# A phenylalanine on a helix: antibody recognition of an Asp23/Gls24 protein

A phenylalanine stands near the end of a helix in the target, an Asp23/Gls24 family envelope stress response protein from Chloroflexota. Small alanines and serines precede it, and an acidic loop follows. Every structure and outcome here is a model's prediction, not an experimental finding.

Target: MNTVNNHTAIGKPAGRVLIAPRAIASIAAAAALQTDGVAGLTDPQGPPFVLPPGEARRGVDVHVHQNDLAVDVHLIVQTGRSIADVARAAQSAVRAALSFTLDLPEPTVNIRVQGVGGR

Starting antibody Fv: VH: EVQLVQSGAEVKKPGESLKISCKGSGYTSIDYVYAWVRQMPGKGLEWMGMILLTLSLIRYSPSFQGQVTISADKSITTAYLQWSSLKASDTAMYYCARSRESYTNEFEYWGQGTLVTVSS VL: DIVMTQTPLSSPVTLGQPASISCRSSQSLLDSKGNNRLSWLQQRPGQPPRLLIYKASNRFSGVPDRFSGSGAGTDFTLKISRVEAEDVGVYYCMQSVQNQITFGGGTKVEIK

Predicted complex (target, then binder):
Amino acid sequence: MNTVNNHTAIGKPAGRVLIAPRAIASIAAAAALQTDGVAGLTDPQGPPFVLPPGEARRGVDVHVHQNDLAVDVHLIVQTGRSIADVARAAQSAVRAALSFTLDLPEPTVNIRVQGVGGR
Amino acid sequence: EVQLVQSGAEVKKPGESLKISCKGSGYTSIDYVYAWVRQMPGKGLEWMGMILLTLSLIRYSPSFQGQVTISADKSITTAYLQWSSLKASDTAMYYCARSRESYTNEFEYWGQGTLVTVSS
Amino acid sequence: DIVMTQTPLSSPVTLGQPASISCRSSQSLLDSKGNNRLSWLQQRPGQPPRLLIYKASNRFSGVPDRFSGSGAGTDFTLKISRVEAEDVGVYYCMQSVQNQITFGGGTKVEIK
Repeated sequence: MNTVNNHTAIGKPAGRVLIAPRAIASIAAAAALQTDGVAGLTDPQGPPFVLPPGEARRGVDVHVHQNDLAVDVHLIVQTGRSIADVARAAQSAVRAALSFTLDLPEPTVNIRVQGVGGR
Repeated sequence: EVQLVQSGAEVKKPGESLKISCKGSGYTSIDYVYAWVRQMPGKGLEWMGMILLTLSLIRYSPSFQGQVTISADKSITTAYLQWSSLKASDTAMYYCARSRESYTNEFEYWGQGTLVTVSS
Repeated sequence: DIVMTQTPLSSPVTLGQPASISCRSSQSLLDSKGNNRLSWLQQRPGQPPRLLIYKASNRFSGVPDRFSGSGAGTDFTLKISRVEAEDVGVYYCMQSVQNQITFGGGTKVEIK
């Protein structure tokens, strides 16, 4: 789902906290970029080149289904690195960051490796 | 097997600073949650806060916000708990704990504890 | 904050007899994935806490099958089917449905 500016409600009894999909995408992108072996994120709708860090959230699709959060993260993996190991590490990092930051259990994180090497 | 090794017991005076450590075994690409738990003499367990070690994302208990600093050094898989100015009421046993899975707060592994004594 | 209330505060039991410990939370511990995010910990005298049960009823690896957890929502129970001498200690429930963790006040199990 490429994002329209909808807010995802993450509620507490005393009130509601509304979080934009763009903020969720930014959290996911930051976690993915900090993962060893990730060259960068890429826009799935364009050529597989590394996005500038300030635009990395364009490599993340955010989906909300019946109070469950799912994200798709589109990666470029560094040349010479194990694609499977880097993807697994990125998945773990993004899942942890979303759960920890958003106070949500077990968000769904899908890693889409779109290329290798590329700066 | 995962082991959490904490730094040794400390005897301090009020006003002194202190940084205690919790070292996890082995390097891993999976990021785990490390929690700090206080147990005052003869009392129950109190959650102080936790850190997602590699990403250094931190949450504090409201009771401890501003009273301590939680930090980490990911290169040696170590979490820290730090006071800038100790009080006698900080006398307690301090445990670290690590999560079962990277995103859960189900604390499977516990360190041996660090006894901190603060007295004049 | 989610308040966790344990009863009894002390449970003296005869060796070989059952023990039952109750934990009640001020809010539901059921998460959006259908898991009750309630853990039981054991602290033997002079030792750090040890995980016994996670997600209300799952026994952690190496925990004897005489320990069992049950309950849902706000009401949870830890049972020891036949208390052994090594089971002496304080038992804590812990909620992790929020990233602000809270513990129950503890229940001391001791031999009569």

Numbering is sequential along each chain. Binder residues are marked VH or VL, and unmarked residues are the target's.

Initially, VH Val33, Met50, Leu52, Leu57 and Arg59 surround the phenylalanine, Phe100, while VL faces the loop bearing Asp103, Pro105 and Glu106. Each trial alters the working design, the best so far, and swaps carry forward only where stated.

## VH along the helix

Trial 1 swaps VH Tyr103 to Phe and VL Ser96 to Gly. The tyrosine lies against Arg95, Ala96 and Glu106, its backbone hydrogen bonding to Ser99; the serine has no lasting contact. Judged against the working design, the variant's predicted hold is neither firmer nor looser. The new ring retains Arg95 and Glu106, suggesting that the hydroxyl is dispensable.

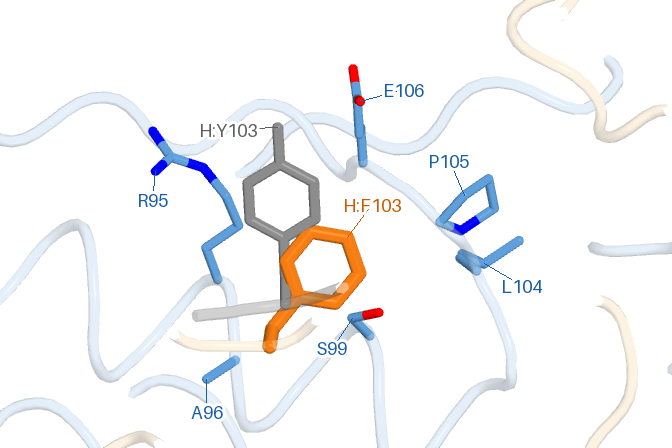
VH Tyr103 to Phe, with the old side chain gray, the new one orange, and target residues including Arg95, Ala96 and Glu106 blue. Here and below, any dashes link polar atoms that lie close in one sampled model; some don't hold up in repeat predictions, and the text doesn't count them.

Trial 2 swaps VH Thr104, which has no stable target partner, to Pro. Predicted binding goes up, and the swap is kept. The proline rests on Ser99 and VH Ser102 gains a hydrogen bond to Arg95, although some packing elsewhere is lost. The ring probably adds contact surface while stiffening CDR-H3.

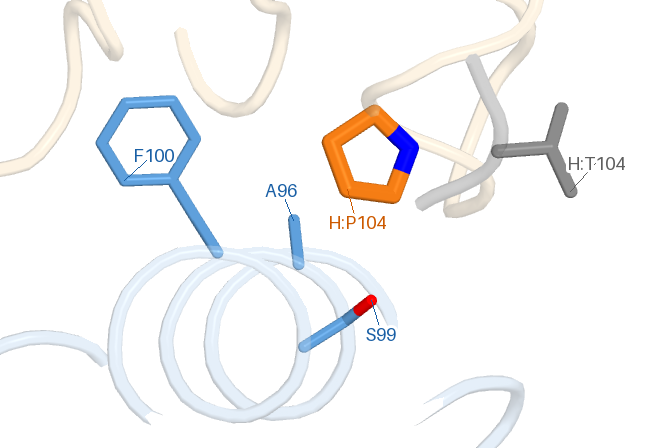
VH Thr104 to Pro, with Ala96, Ser99 and Phe100.

Trial 3 swaps VH Asp31 to Gln and VH Arg59 to Met. The aspartate touches and hydrogen bonds with Ser92 and Ala93; the arginine leans on Phe100. Set against the working design, the variant has superior predicted binding, and both swaps stay. Glutamine keeps the packing without the hydrogen bonds, and methionine meets Phe100. Uncharged side chains may suit this largely nonpolar face, but neither swap can be credited alone.

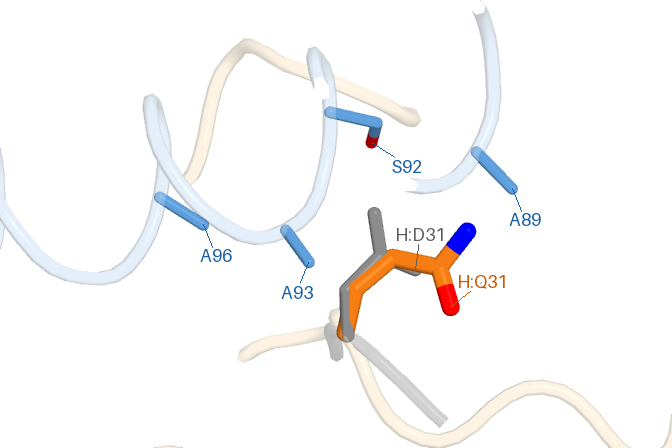
VH Asp31 to Gln, with Ala89, Ser92, Ala93 and Ala96.

## VL and the acidic loop

Trial 4 swaps VH Ile30, which grazes Gln34, to Gln, and VL Asn35, which hydrogen bonds to Glu106, to Arg. The computed verdict is that binding worsens. Arginine forms a salt bridge with Glu106, while glutamine finds no partner. The bridge may not repay the cost of shedding water, or the isoleucine may help shape its loop.

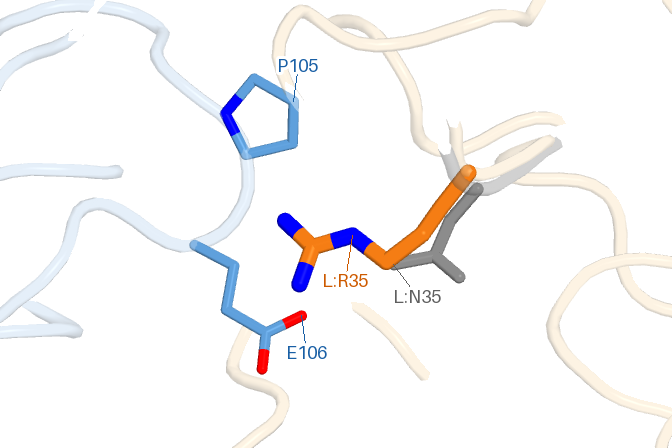
VL Asn35 to Arg, with Pro105 and Glu106.

Trial 5 swaps VL Lys33, a hydrogen bond partner of Thr108, to Asp. The modelled hold is far looser than the working design's. The bond is gone, and the new carboxylate sits close to Glu106. Replacing a positive charge with a negative one beside an acidic loop plausibly turns attraction into repulsion.

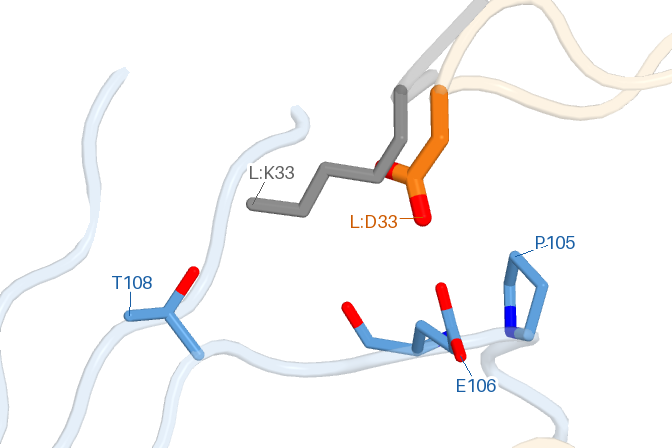
VL Lys33 to Asp, with Pro105, Glu106 and Thr108.

Trial 6 swaps VL Ser96, in marginal contact with Pro105, to Lys. Expected binding goes down. The lysine engages nothing consistently, and hydrogen bonds from VL Lys33 to Thr108 and from VL Asn99 to Ser99 disappear. Since glycine is tolerated here in trial 1, the long side chain may be crowding nearby loops.

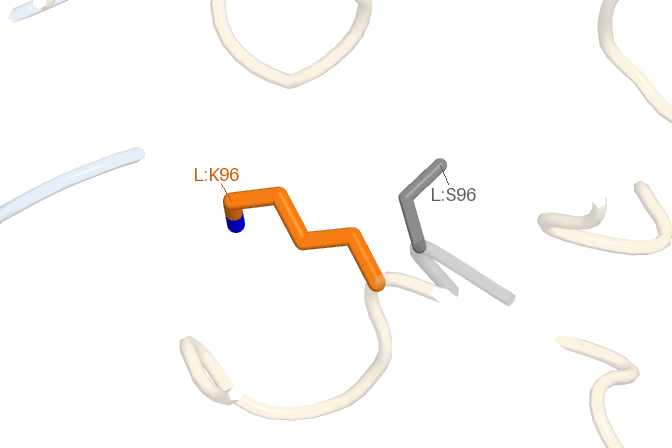
VL Ser96 to Lys, with no target residue near enough to draw.

## The surface around Ser92 and Ala93

Trial 7 swaps VH Gln31, which lies against Ser92 and Ala93, to Gly. Predicted binding is indistinguishable from that of the working design. Glycine only skims the helix, and VH Thr54 loses contact with the target's Ala31. The glutamine side chain apparently contributes little.

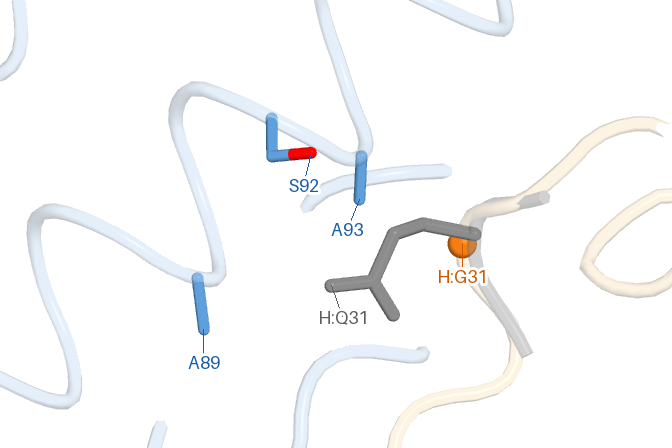
VH Gln31 to Gly, with Ala89, Ser92 and Ala93.

Trial 8 swaps VH Gln31, still on Ser92 and Ala93, to Pro, and VH Met59, on Phe100, back to Arg. The verdict on predicted binding is that it worsens greatly. Proline touches Ala93 and Ala96, arginine meets Phe100 and bonds to its backbone, and VH Thr54 leaves the target's Ala31 and Gln34. Proline may distort CDR-H1, and the restored charge may add a cost.

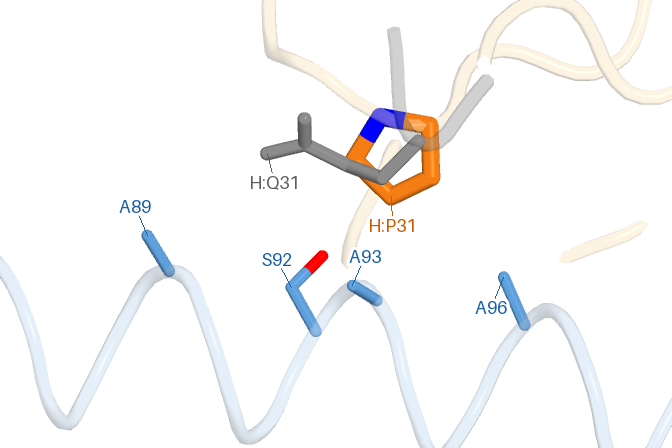
VH Gln31 to Pro, with Ser92, Ala93 and Ala96.

Trial 9 swaps VH Thr54, seated against the target's Ala31 and Gln34, to His. Judged against the working design, the computed hold is looser. Histidine gives up both contacts to touch Ala93 and hydrogen bond to its backbone. The compact threonine seems to fit this space better than a ring.

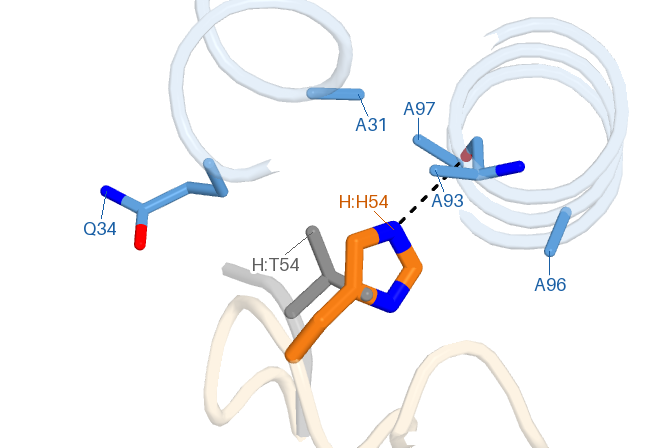
VH Thr54 to His, with the target's Ala31, Gln34 and Ala93.

Trial 10 swaps VH Gln31, the neighbour of Ser92 and Ala93, to Ile. Predicted binding stays about where it is. Isoleucine keeps only Ala93. With glutamine, glycine and isoleucine faring alike, side chain size appears to matter little here.

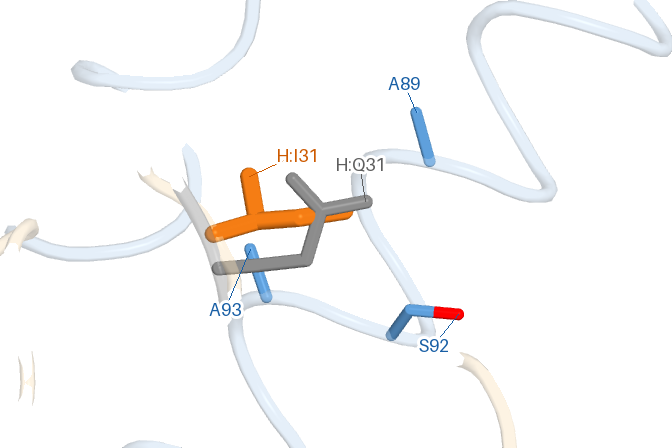
VH Gln31 to Ile, with Ala89, Ser92 and Ala93.

Trial 11 swaps VH Ile30 to Gln and VH Glu101 to Tyr. The old residues brush Gln34 and Ser92, respectively. Set against the working design, the variant shows inferior modelled binding. Tyrosine settles on Ser92, and glutamine again lacks a partner. The swap shared with trial 4 casts suspicion on losing the isoleucine, though that change is never tested alone.

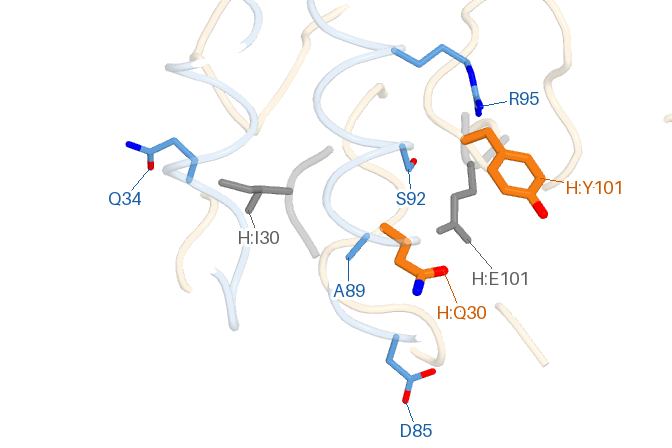
VH Glu101 to Tyr and VH Ile30 to Gln, with Gln34, Ser92 and Arg95.

## The flanks of the site

Trial 12 swaps VH Gln31 to Gly and VL Asn99 to Gln. VH Gln31 rests on Ser92 and Ala93. The asparagine hydrogen bonds to the backbones of Ser99 and Phe100, and holds Asp103 by packing and through its own backbone. The computed verdict is improved binding, and both swaps are kept.

VL Gln99 retains the Phe100 bond and Asp103 packing, and the pose shifts. VH Tyr27 reaches Asp85 and VH Thr28 reaches Ala89, while VH Met59 leaves Phe100. Because glycine alone is neutral in trial 7, the longer amide probably favors the new seating, by itself or helped by the glycine.

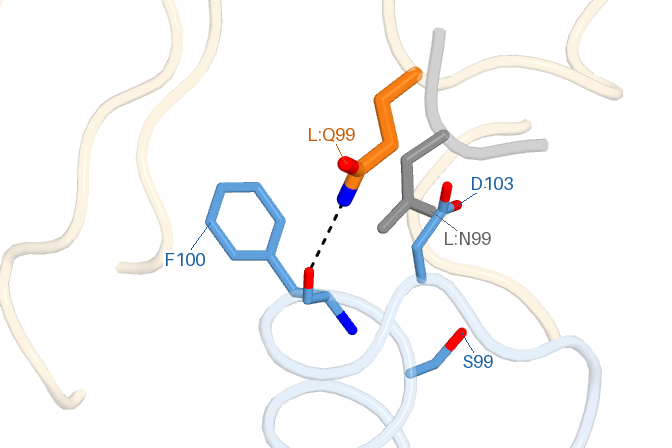
VL Asn99 to Gln, with Ser99, Phe100 and Asp103.

Trial 13 swaps VH Tyr27 to Phe and VL Arg37 to Phe. The tyrosine covers Asp85 and Ala89 and bonds to the Asp85 backbone; the arginine forms a salt bridge with Glu106. The predicted hold is looser than the working design's. The pose shifts, leaving VH Phe27 without a stable contact and VL Phe37 against Pro105 and Glu106. Each swap removes a polar anchor, and either loss could be responsible.

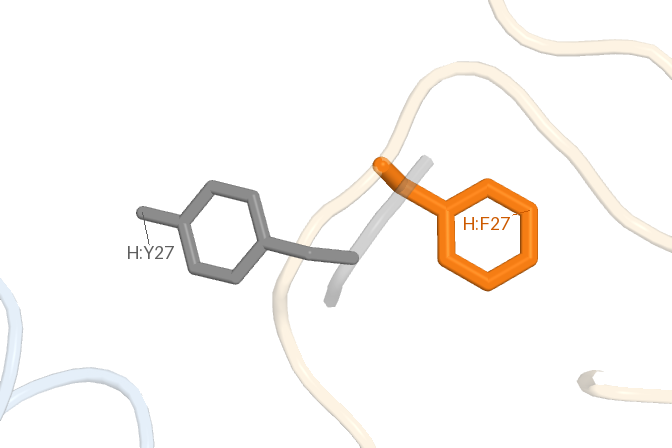
VH Tyr27 to Phe, with the old binder laid onto the new pose and no target residue near enough to draw.

Trial 14 swaps VH Thr54, which touches Gln34, to Trp, and VH Glu101 to Asp. The glutamate now hydrogen bonds to Ser92 and pairs with the charge of Arg95. Expected binding goes down sharply. Tryptophan still meets Gln34, but aspartate loses the salt bridge and scarcely reaches Ser92, and CDR-H1 gives up contacts with Asp85 and Ala89. The acid may be too short, the indole too bulky, or both.

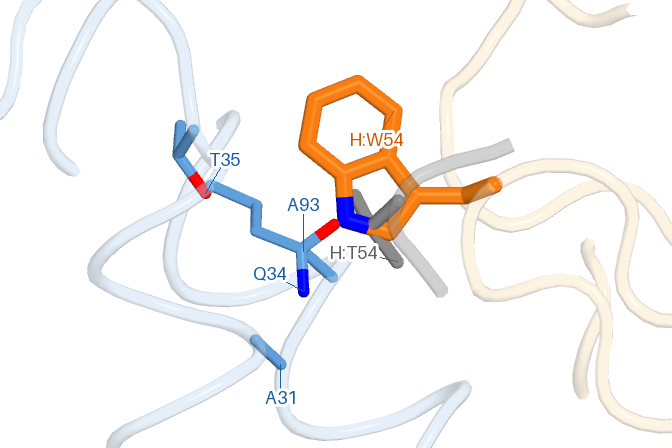
VH Thr54 to Trp, with the target's Ala31, Gln34, Thr35 and Ala93.

## The ring and backbone of Phe100

Trial 15 swaps VH Leu52 to Tyr and VL Arg37 to Tyr. The leucine nestles among Ala96, Ala97 and Phe100, and the arginine pairs with Glu106. Beside the working design, the variant's predicted binding is far inferior. It cannot be placed reliably on the target, so contacts offer no explanation. Crowding near Phe100 and loss of the positive charge are both possibilities.

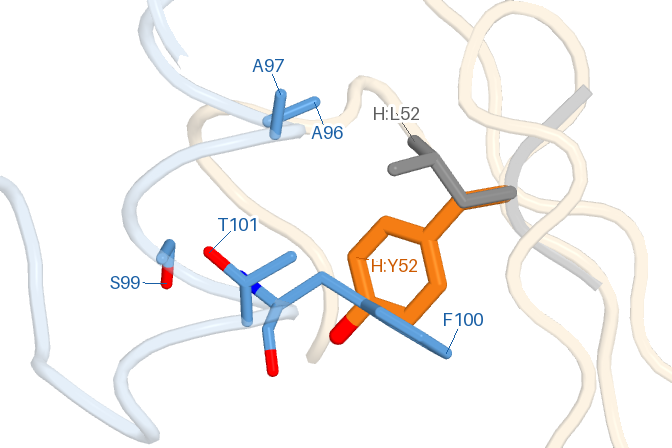
VH Leu52 to Tyr, with the variant laid onto the earlier design's pose beside Ala96, Ala97 and Phe100.

Trial 16 swaps VL Lys55, at the edge of Glu106, to Gly, and VL Gln99, which engages Asp103 and the Phe100 backbone, back to Asn. The modelled verdict is much worsened binding. Asparagine recovers its earlier hydrogen bonds, but VH Tyr27 loses Asp85 and VH Thr28 loses Ala89, supporting a link between the glutamine and the pose. Glycine makes no lasting contact, and removing a positive charge near Glu106 may deepen the loss.

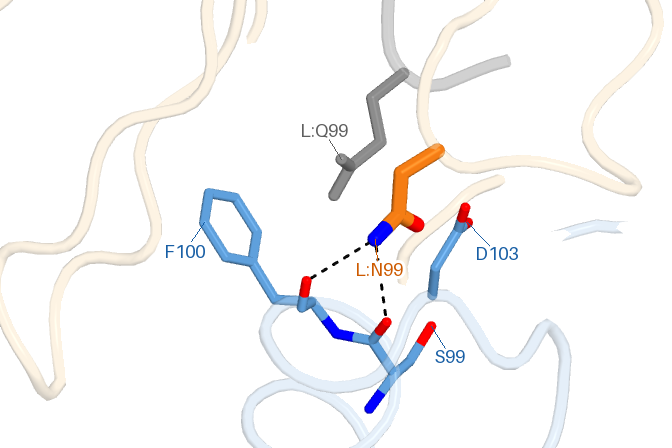
VL Gln99 to Asn, with Ser99, Phe100 and Asp103.

## The whole interface

The best design of the series is that of trial 12, predicted to bind far better than the start, with a confidently modelled interface. It carries VH Asp31 to Gly, VH Arg59 to Met, VH Thr104 to Pro and VL Asn99 to Gln.

Final design: VH: EVQLVQSGAEVKKPGESLKISCKGSGYTSIGYVYAWVRQMPGKGLEWMGMILLTLSLIMYSPSFQGQVTISADKSITTAYLQWSSLKASDTAMYYCARSRESYPNEFEYWGQGTLVTVSS VL: DIVMTQTPLSSPVTLGQPASISCRSSQSLLDSKGNNRLSWLQQRPGQPPRLLIYKASNRFSGVPDRFSGSGAGTDFTLKISRVEAEDVGVYYCMQSVQQQITFGGGTKVEIK

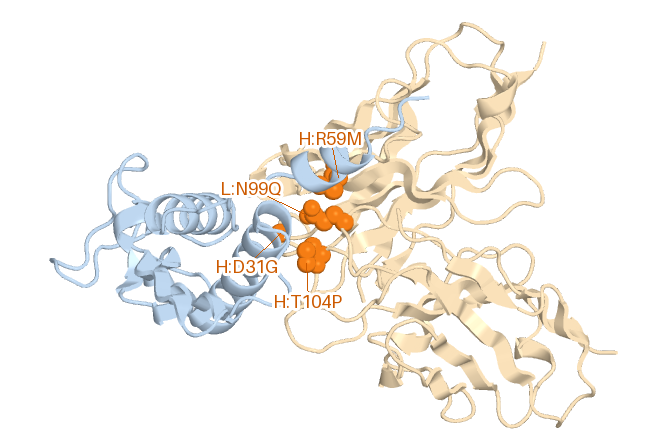
The final complex, with the target pale blue, the binder pale orange and the side chains that differ from the start as orange spheres.

The predictions favor a nonpolar cradle for Phe100, built from VH Val33, Met50, Leu52, Leu57 and Pro104, with the amide of VL Gln99 bonding to the target backbone. Along the helix, they favor polar groups with enough reach: VH Tyr27 for the Asp85 backbone, and VH Glu101 for Ser92 and Arg95. On the acidic flank they favor positive charge, with VL Lys33 pairing with Asp68 and VL Arg37 with Glu106. VH position 31 is permissive, accepting glycine, glutamine or isoleucine.

They disfavor an acid at VL 33, a long basic side chain at VL 96 and an aromatic ring at VH 54. Paired swaps also caution, less certainly, against proline at VH 31, glutamine at VH 30 and aromatics at VH 52 or VL 37. Above all, the predictions favor side chains that let the whole interface stay seated, even at the price of a local hydrogen bond.